A binder for this site on peptidase M15A from Sphingobium lactosutens had to meet several kinds of chemistry at once. Glycine-rich loops offered mostly backbone, serines and threonines offered hydroxyls, and charged side chains lay beside broad aromatic rings. The problem was to cover this surface without leaving its polar groups cut off from water and unpaired.

The target sequence was: MTKLSSYFSLAEMTTTSTGLNNTPNNQQLAILTNTAQAMDAVRKLLGSSIRVNSGFRSAAVNRKVGGSPTSAHALGYAVDFVCPAFGDPMAICRAIVASGIKFDQLIMEKNRWVHISFDPRMRQQVLSWWGGAYKSGLVGK

The starting design, a 93-residue minibinder, was: MSEDTYYAVVARAEGNTARLGYMRDDDDSDLLLFVEEPAESPEEARRIAERLAREFGRILRERGEEAAIEAFRERGYEIEVGEIESPSDFLDI

Predicted starting complex, target first:
Amino acid sequence: MTKLSSYFSLAEMTTTSTGLNNTPNNQQLAILTNTAQAMDAVRKLLGSSIRVNSGFRSAAVNRKVGGSPTSAHALGYAVDFVCPAFGDPMAICRAIVASGIKFDQLIMEKNRWVHISFDPRMRQQVLSWWGGAYKSGLVGK
Amino acid sequence: MSEDTYYAVVARAEGNTARLGYMRDDDDSDLLLFVEEPAESPEEARRIAERLAREFGRILRERGEEAAIEAFRERGYEIEVGEIESPSDFLDI
């Protein structure tokens, strides 16, 4: 098992249900390793196992799932995840915001999962997918 | 569509390929579809994709999802089915 960080392996950060090849090149792997290390802070904050739904996406995987050509996942900066033992996605996002962890985007995705990215812009942008649109802040229910 | 149904229609140029994407995400089911059309340049691909998205969106609003899909199949488009992983990424947020 190849570990990228204390809590995250290459295998889980490259998980895909598409069946397509999802192997990062050397530059993508370096970015993904930094992303995994940033995710260690999230893991420590939540205190429970994180299930990664999607991390790095190769070009083929990204096209199959409808990602944009400039996706943070395609660059290796983004992680979609849940942490059921801690709470629902709204609870997870509230904890991350309160913690002061630095990120580019944090998105509450219809209370089904969390999207977080660590793009160099580090905008600290918080969004919710709710009611058929993305809204500023943590909005739900 | 139900009151809890959320959807988006997206136009993209991917090199010289126009790509229409349609995503529906509701409480009980999900759907992700793509239609592609070749173009001679990225600029033409974007214009084609925007036209496809407007037309699909119009039929979707006027006649519903099944009618929009059928209309595009009748025109000879091959509709590719995808797997929803990240709606924010689909919307290029």

All structures and effects described here came from computational prediction, and none was measured.

The first round, Asp25Ser in the binder's second strand, left predicted binding about the same. The aspartate had rested against target Lys110 in a salt bridge, whereas serine hydrogen-bonded to that lysine, and binder Tyr6 lost contact with target Gly131. The charge therefore seemed dispensable. The starting design remained the running best.

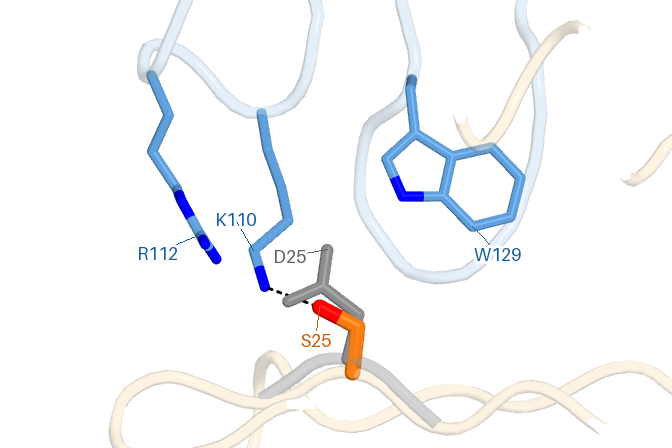
Asp25Ser is shown with the old side chain in gray, the new one in orange, and target Lys110, Arg112 and Trp129 in blue. These views use one predicted model apiece and draw its polar contacts as dashes; the text follows the consensus of the predictions, so the two can differ.

In round two, Arg19Tyr in the same strand had a negative predicted effect. The arginine had lain along target Arg63 and hydrogen-bonded to its backbone. With tyrosine, the binder could not be placed reliably, so it was only an inference that a rigid ring failed to reproduce arginine's reach and bonding.

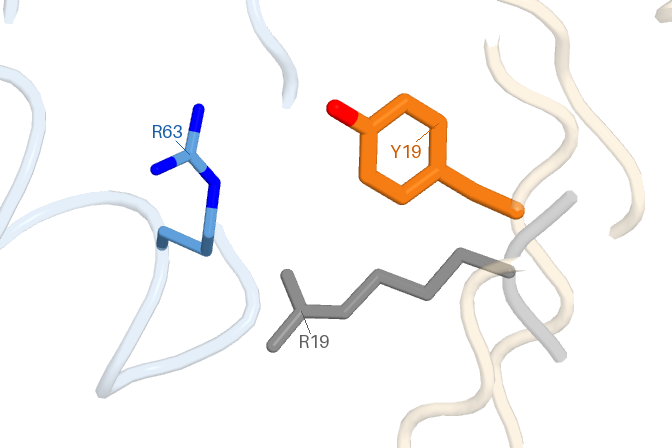
Arg19Tyr is shown beside target Arg63.

Round three tried Glu83Asp in a binder loop, and the predicted effect was neutral. The shorter acid gave up a hydrogen bond to target Ser17 and only grazed Val65. Elsewhere, binder Glu14 and Glu36 gained salt bridges to target Arg63, which also came near the like charge of binder Arg19. Gains and losses may have cancelled, and the swap was not kept.

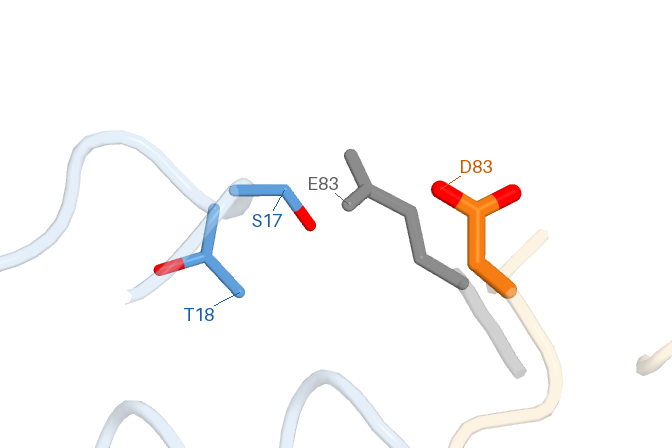
Glu83Asp appears with target Ser17 and Thr18.

With Arg19Leu in round four, the design was predicted to bind worse. No dependable bound arrangement emerged. A leucine side chain can supply nonpolar contact but cannot hydrogen-bond to the backbone of target Arg63, which suggested that hydrocarbon alone was insufficient here.

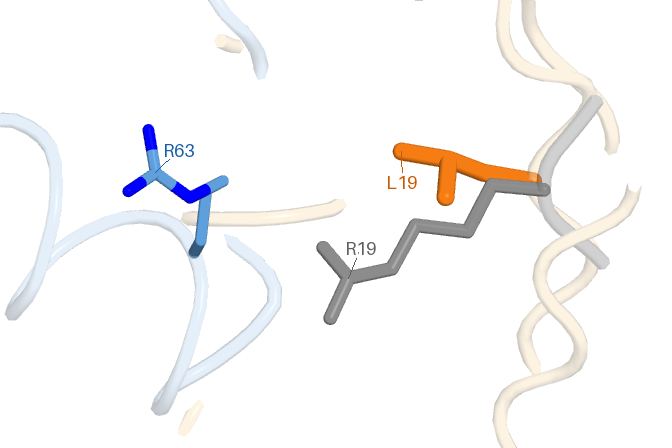
Arg19Leu, laid onto the earlier design's pose, is shown near target Arg63.

Round five made Leu32Asn in the third strand, and the variant was expected to be a weaker binder. Leucine had sat against target Val65, while the asparagine variant's placement was uncertain. A polar amide was probably a poor partner for valine's methyl groups.

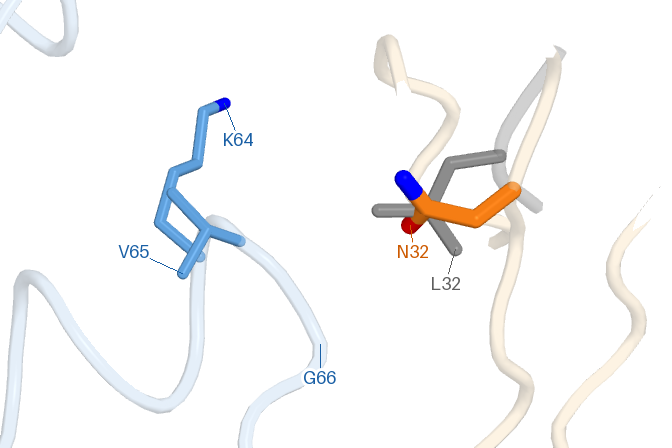
Leu32Asn is drawn with target Lys64, Val65 and Gly66.

Round six combined Leu32Lys and Glu83Thr, with a negative predicted effect. The swaps replaced both the leucine against target Val65 and the glutamate bonded to target Ser17, and no trustworthy complex resulted. This fitted a preference for a nonpolar residue at binder position 32, although neither swap could be blamed alone.

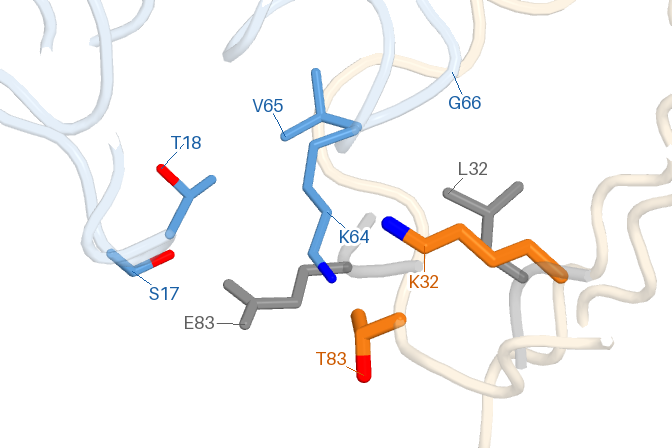
Leu32Lys and Glu83Thr are shown with target Ser17, Thr18, Lys64, Val65 and Gly66.

Ser86Asp, a loop swap in round seven, made no appreciable difference to predicted binding. Serine had only brushed target Arg57, His73, Asp80, Glu109 and His115. Aspartate hydrogen-bonded to the histidines but brought its charge close to Asp80 and Glu109, so repulsion may have offset the new bonds. Binder Tyr6 also slipped from target Gly131. The starting design was still the running best.

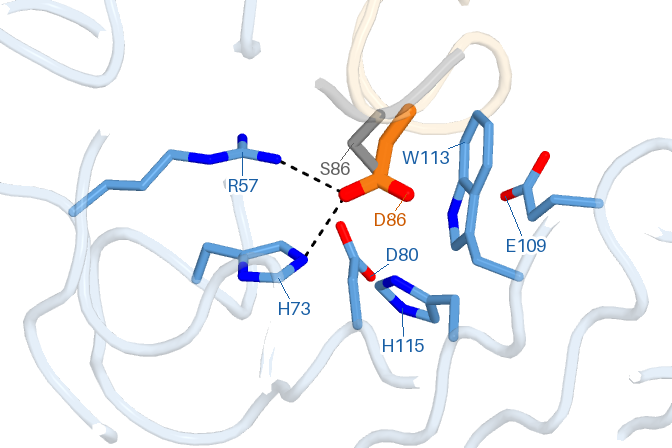
Ser86Asp appears among target Arg57, His73, Asp80, Glu109, Trp113 and His115.

Round eight paired Val81Ser with Pro87Phe, and the design was predicted to bind better. In its loop, binder Val81 had made a backbone hydrogen bond to target Lys64, which the serine scarcely reached. In the third helix, proline had touched target Trp113, and phenylalanine extended that contact to Lys110 and Trp129. A larger ring against tryptophans and a lysine's carbon chain was a plausible source of the gain, but neither swap was tested separately. Both were carried forward in the new running best.

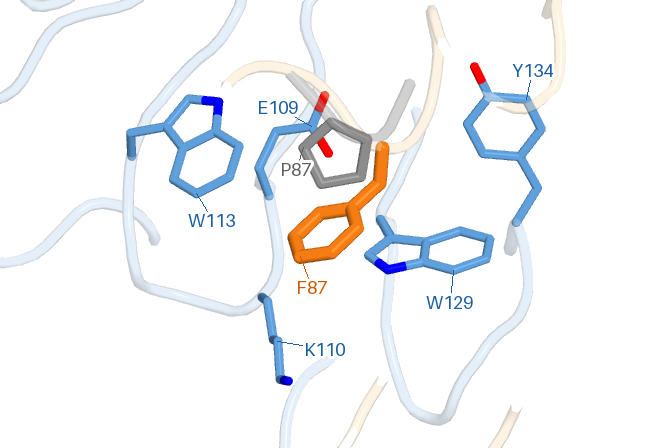
Pro87Phe is shown with target Glu109, Lys110, Trp113, Trp129 and Tyr134.

Round nine introduced Arg19Val and Glu83Tyr, and the predicted effect was strongly negative. The old side chains had hydrogen-bonded to the target at the Arg63 backbone and Ser17, respectively, and the variant had no well-defined binding position. The result agreed with the earlier replacements of Arg19, though the tyrosine's share remained unknown.

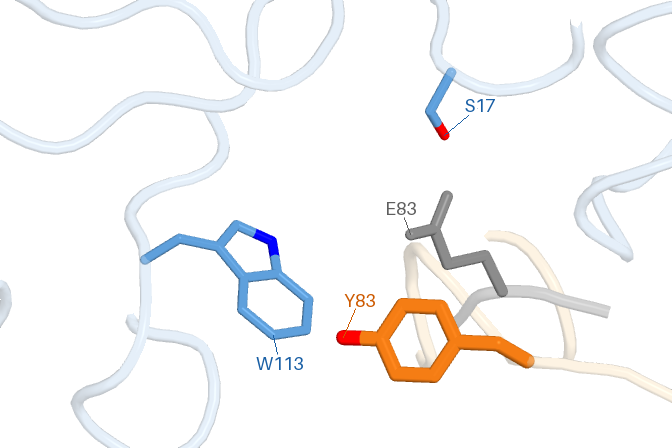
Glu83Tyr is drawn with target Ser17 and Trp113.

In round ten, Ile93Tyr at the binder's C terminus was expected to give a much weaker binder. Isoleucine had leaned on target Tyr134, and tyrosine kept that contact while adding Leu127. These contacts did not explain the loss.

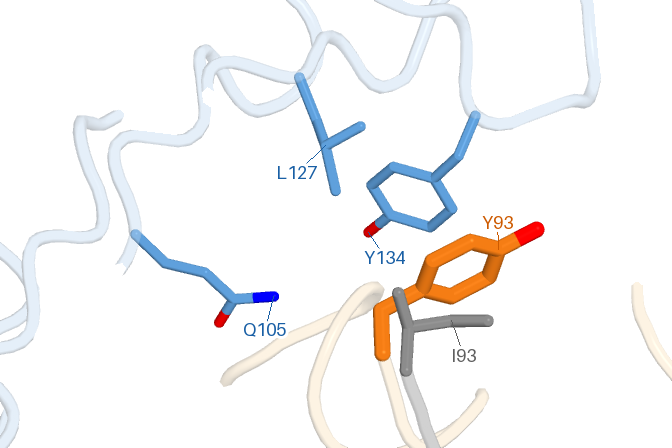
Ile93Tyr appears beside target Gln105, Leu127 and Tyr134.

Round eleven made Phe34Tyr in the third strand, and the variant was predicted to bind far worse. Phenylalanine had covered target Gly66, where the absence of a side chain lets a ring approach the backbone. The added hydroxyl may have lacked room or a bonding partner, but the modelled complex was too uncertain to tell.

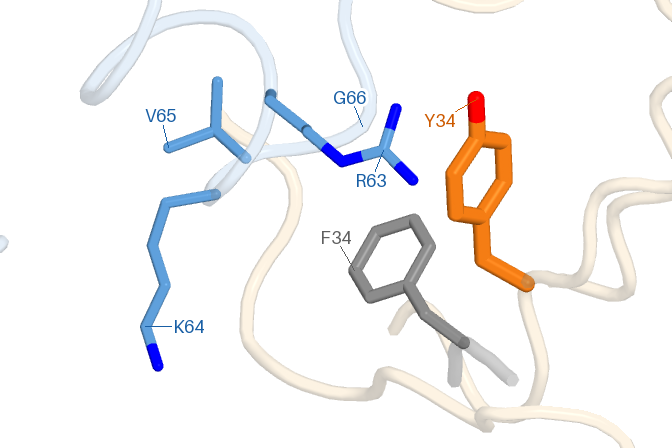
Phe34Tyr is shown along target Arg63, Lys64, Val65 and Gly66.

For Glu36Ala, in the same strand in round twelve, the predicted effect was large and negative. Glutamate had made only glancing contact with target Arg63, and alanine made no consistent contact with the target. So small a change in contacts hardly accounted for the outcome, although lost electrostatic attraction to the arginine may have contributed.

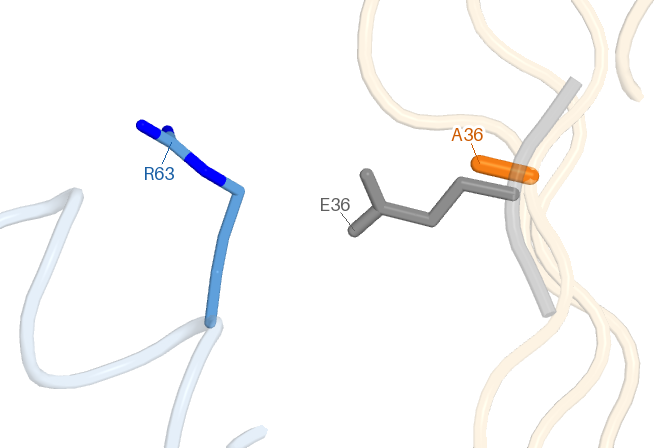
Glu36Ala is drawn near target Arg63.

Round thirteen tested Asp89Asn in the third helix, and much worse binding was predicted. Aspartate had formed a salt bridge with target Arg57, nestled against Gly67, and hydrogen-bonded to Ser71 and, backbone to backbone, to Ser68. The asparagine variant found no reliable placement. Because asparagine is similar in size but neutral, the carboxylate itself appeared to matter.

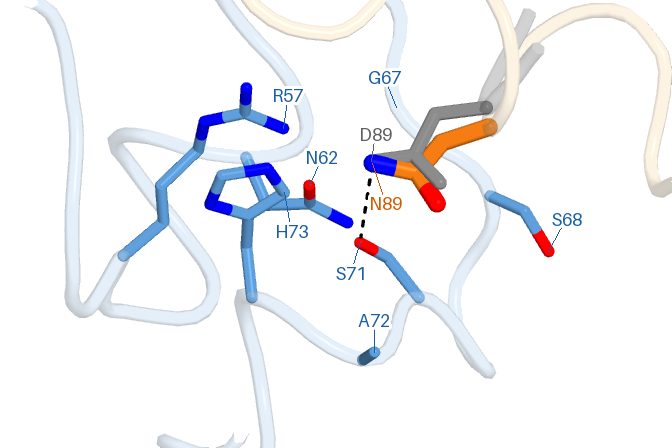
Asp89Asn appears among target residues including Arg57, Gly67, Ser68 and Ser71.

With Asp25Val in round fourteen, the design was predicted to bind far better. In the running best, aspartate had a salt bridge to target Lys110 and a hydrogen bond to Trp129, whereas valine made nonpolar contact with both. Elsewhere, binder Phe34 gained contact with target Lys64, binder Glu83 met target Thr18, and binder Glu85 hydrogen-bonded to target Thr16, while binder Arg12 and Asp92 eased away from target Ser68.

Valine probably helped to complete a hydrophobic patch with binder Phe87, which touched the same lysine and tryptophan. Serine's neutral result fitted the idea that removing the charge was not enough, though it had been tested before Phe87 was present. The valine variant became the running best.

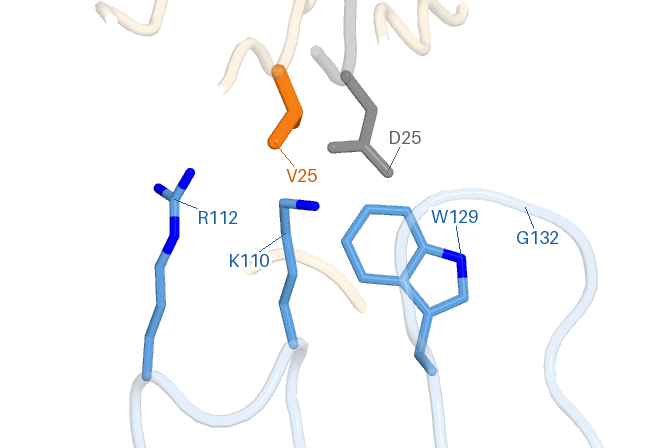
Asp25Val is shown with target Lys110, Arg112, Trp129 and Gly132.

Round fifteen made the loop swap Glu85Ala, and a weaker binder was expected. Glutamate had hydrogen-bonded to target Thr16, Ser17 and Ser54, paired with Arg57 and touched Val65. Alanine retained only the Val65 contact. Binder Glu83 exchanged its Thr18 contact and Lys64 backbone bond for a bond to target Ser17, and binder Asp92 settled back against target Ser68. These adjustments apparently could not replace the polar network.

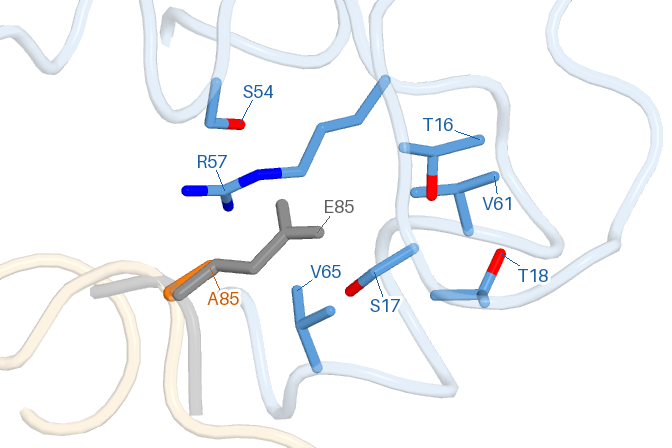
Glu85Ala is drawn with target Thr16, Ser17, Thr18, Ser54, Arg57, Val61 and Val65.

In round sixteen, Arg19Lys had a strongly negative predicted effect. Arginine had lain against target Arg63 and bonded to its backbone despite their like charges, and with lysine the binding geometry was unresolved. As tyrosine and leucine had also fared poorly, the likely requirement was the flat, hydrogen-bonding guanidinium group, beyond positive charge alone.

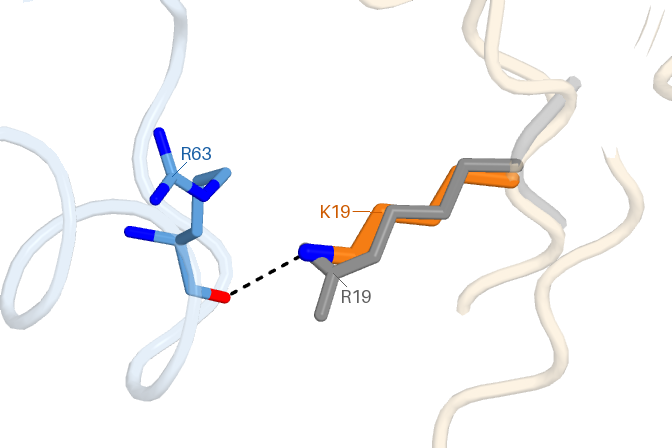
Arg19Lys appears beside target Arg63.

The best design overall came from round fourteen. It carried Asp25Val, Val81Ser and Pro87Phe, had a confidently modelled interface, and was predicted to bind far better than the start.

Its sequence was: MSEDTYYAVVARAEGNTARLGYMRVDDDSDLLLFVEEPAESPEEARRIAERLAREFGRILRERGEEAAIEAFRERGYEIESGEIESFSDFLDI

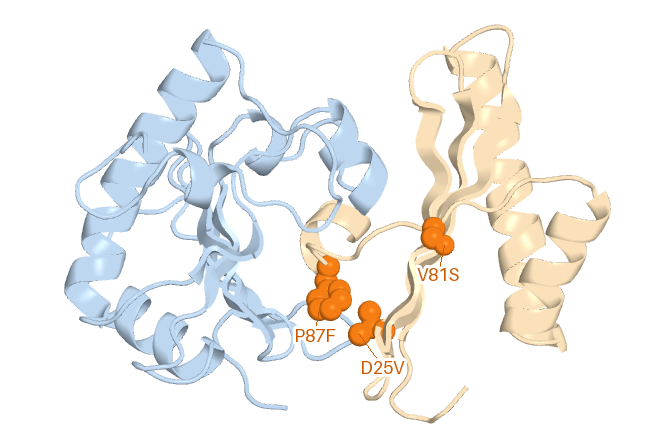
The whole final complex is shown with the target in pale blue, the binder in pale orange, and the side chains that differ from the start as orange spheres.

Taken together, the predictions favored nonpolar side chains over target Lys110, Trp113 and Trp129, supplied by valine at binder position 25 and, less certainly because it arrived with Ser81, phenylalanine at 87. They also favored binder Leu32 and Phe34 against target Val65 and Gly66. The polar part of the site called for carboxylates at binder positions 85 and 89, facing target Arg57 and nearby hydroxyls, and for binder Arg19 and Glu36 at target Arg63, with which that glutamate formed a salt bridge in the final model.

The predictions argued against removing those acids, replacing Arg19 even with lysine, adding polar groups at binder positions 32 or 34, and exchanging Ile93 for tyrosine beside target Tyr134. Additional contacts alone did not ensure better predicted binding, and swaps that looked conservative were among the most costly.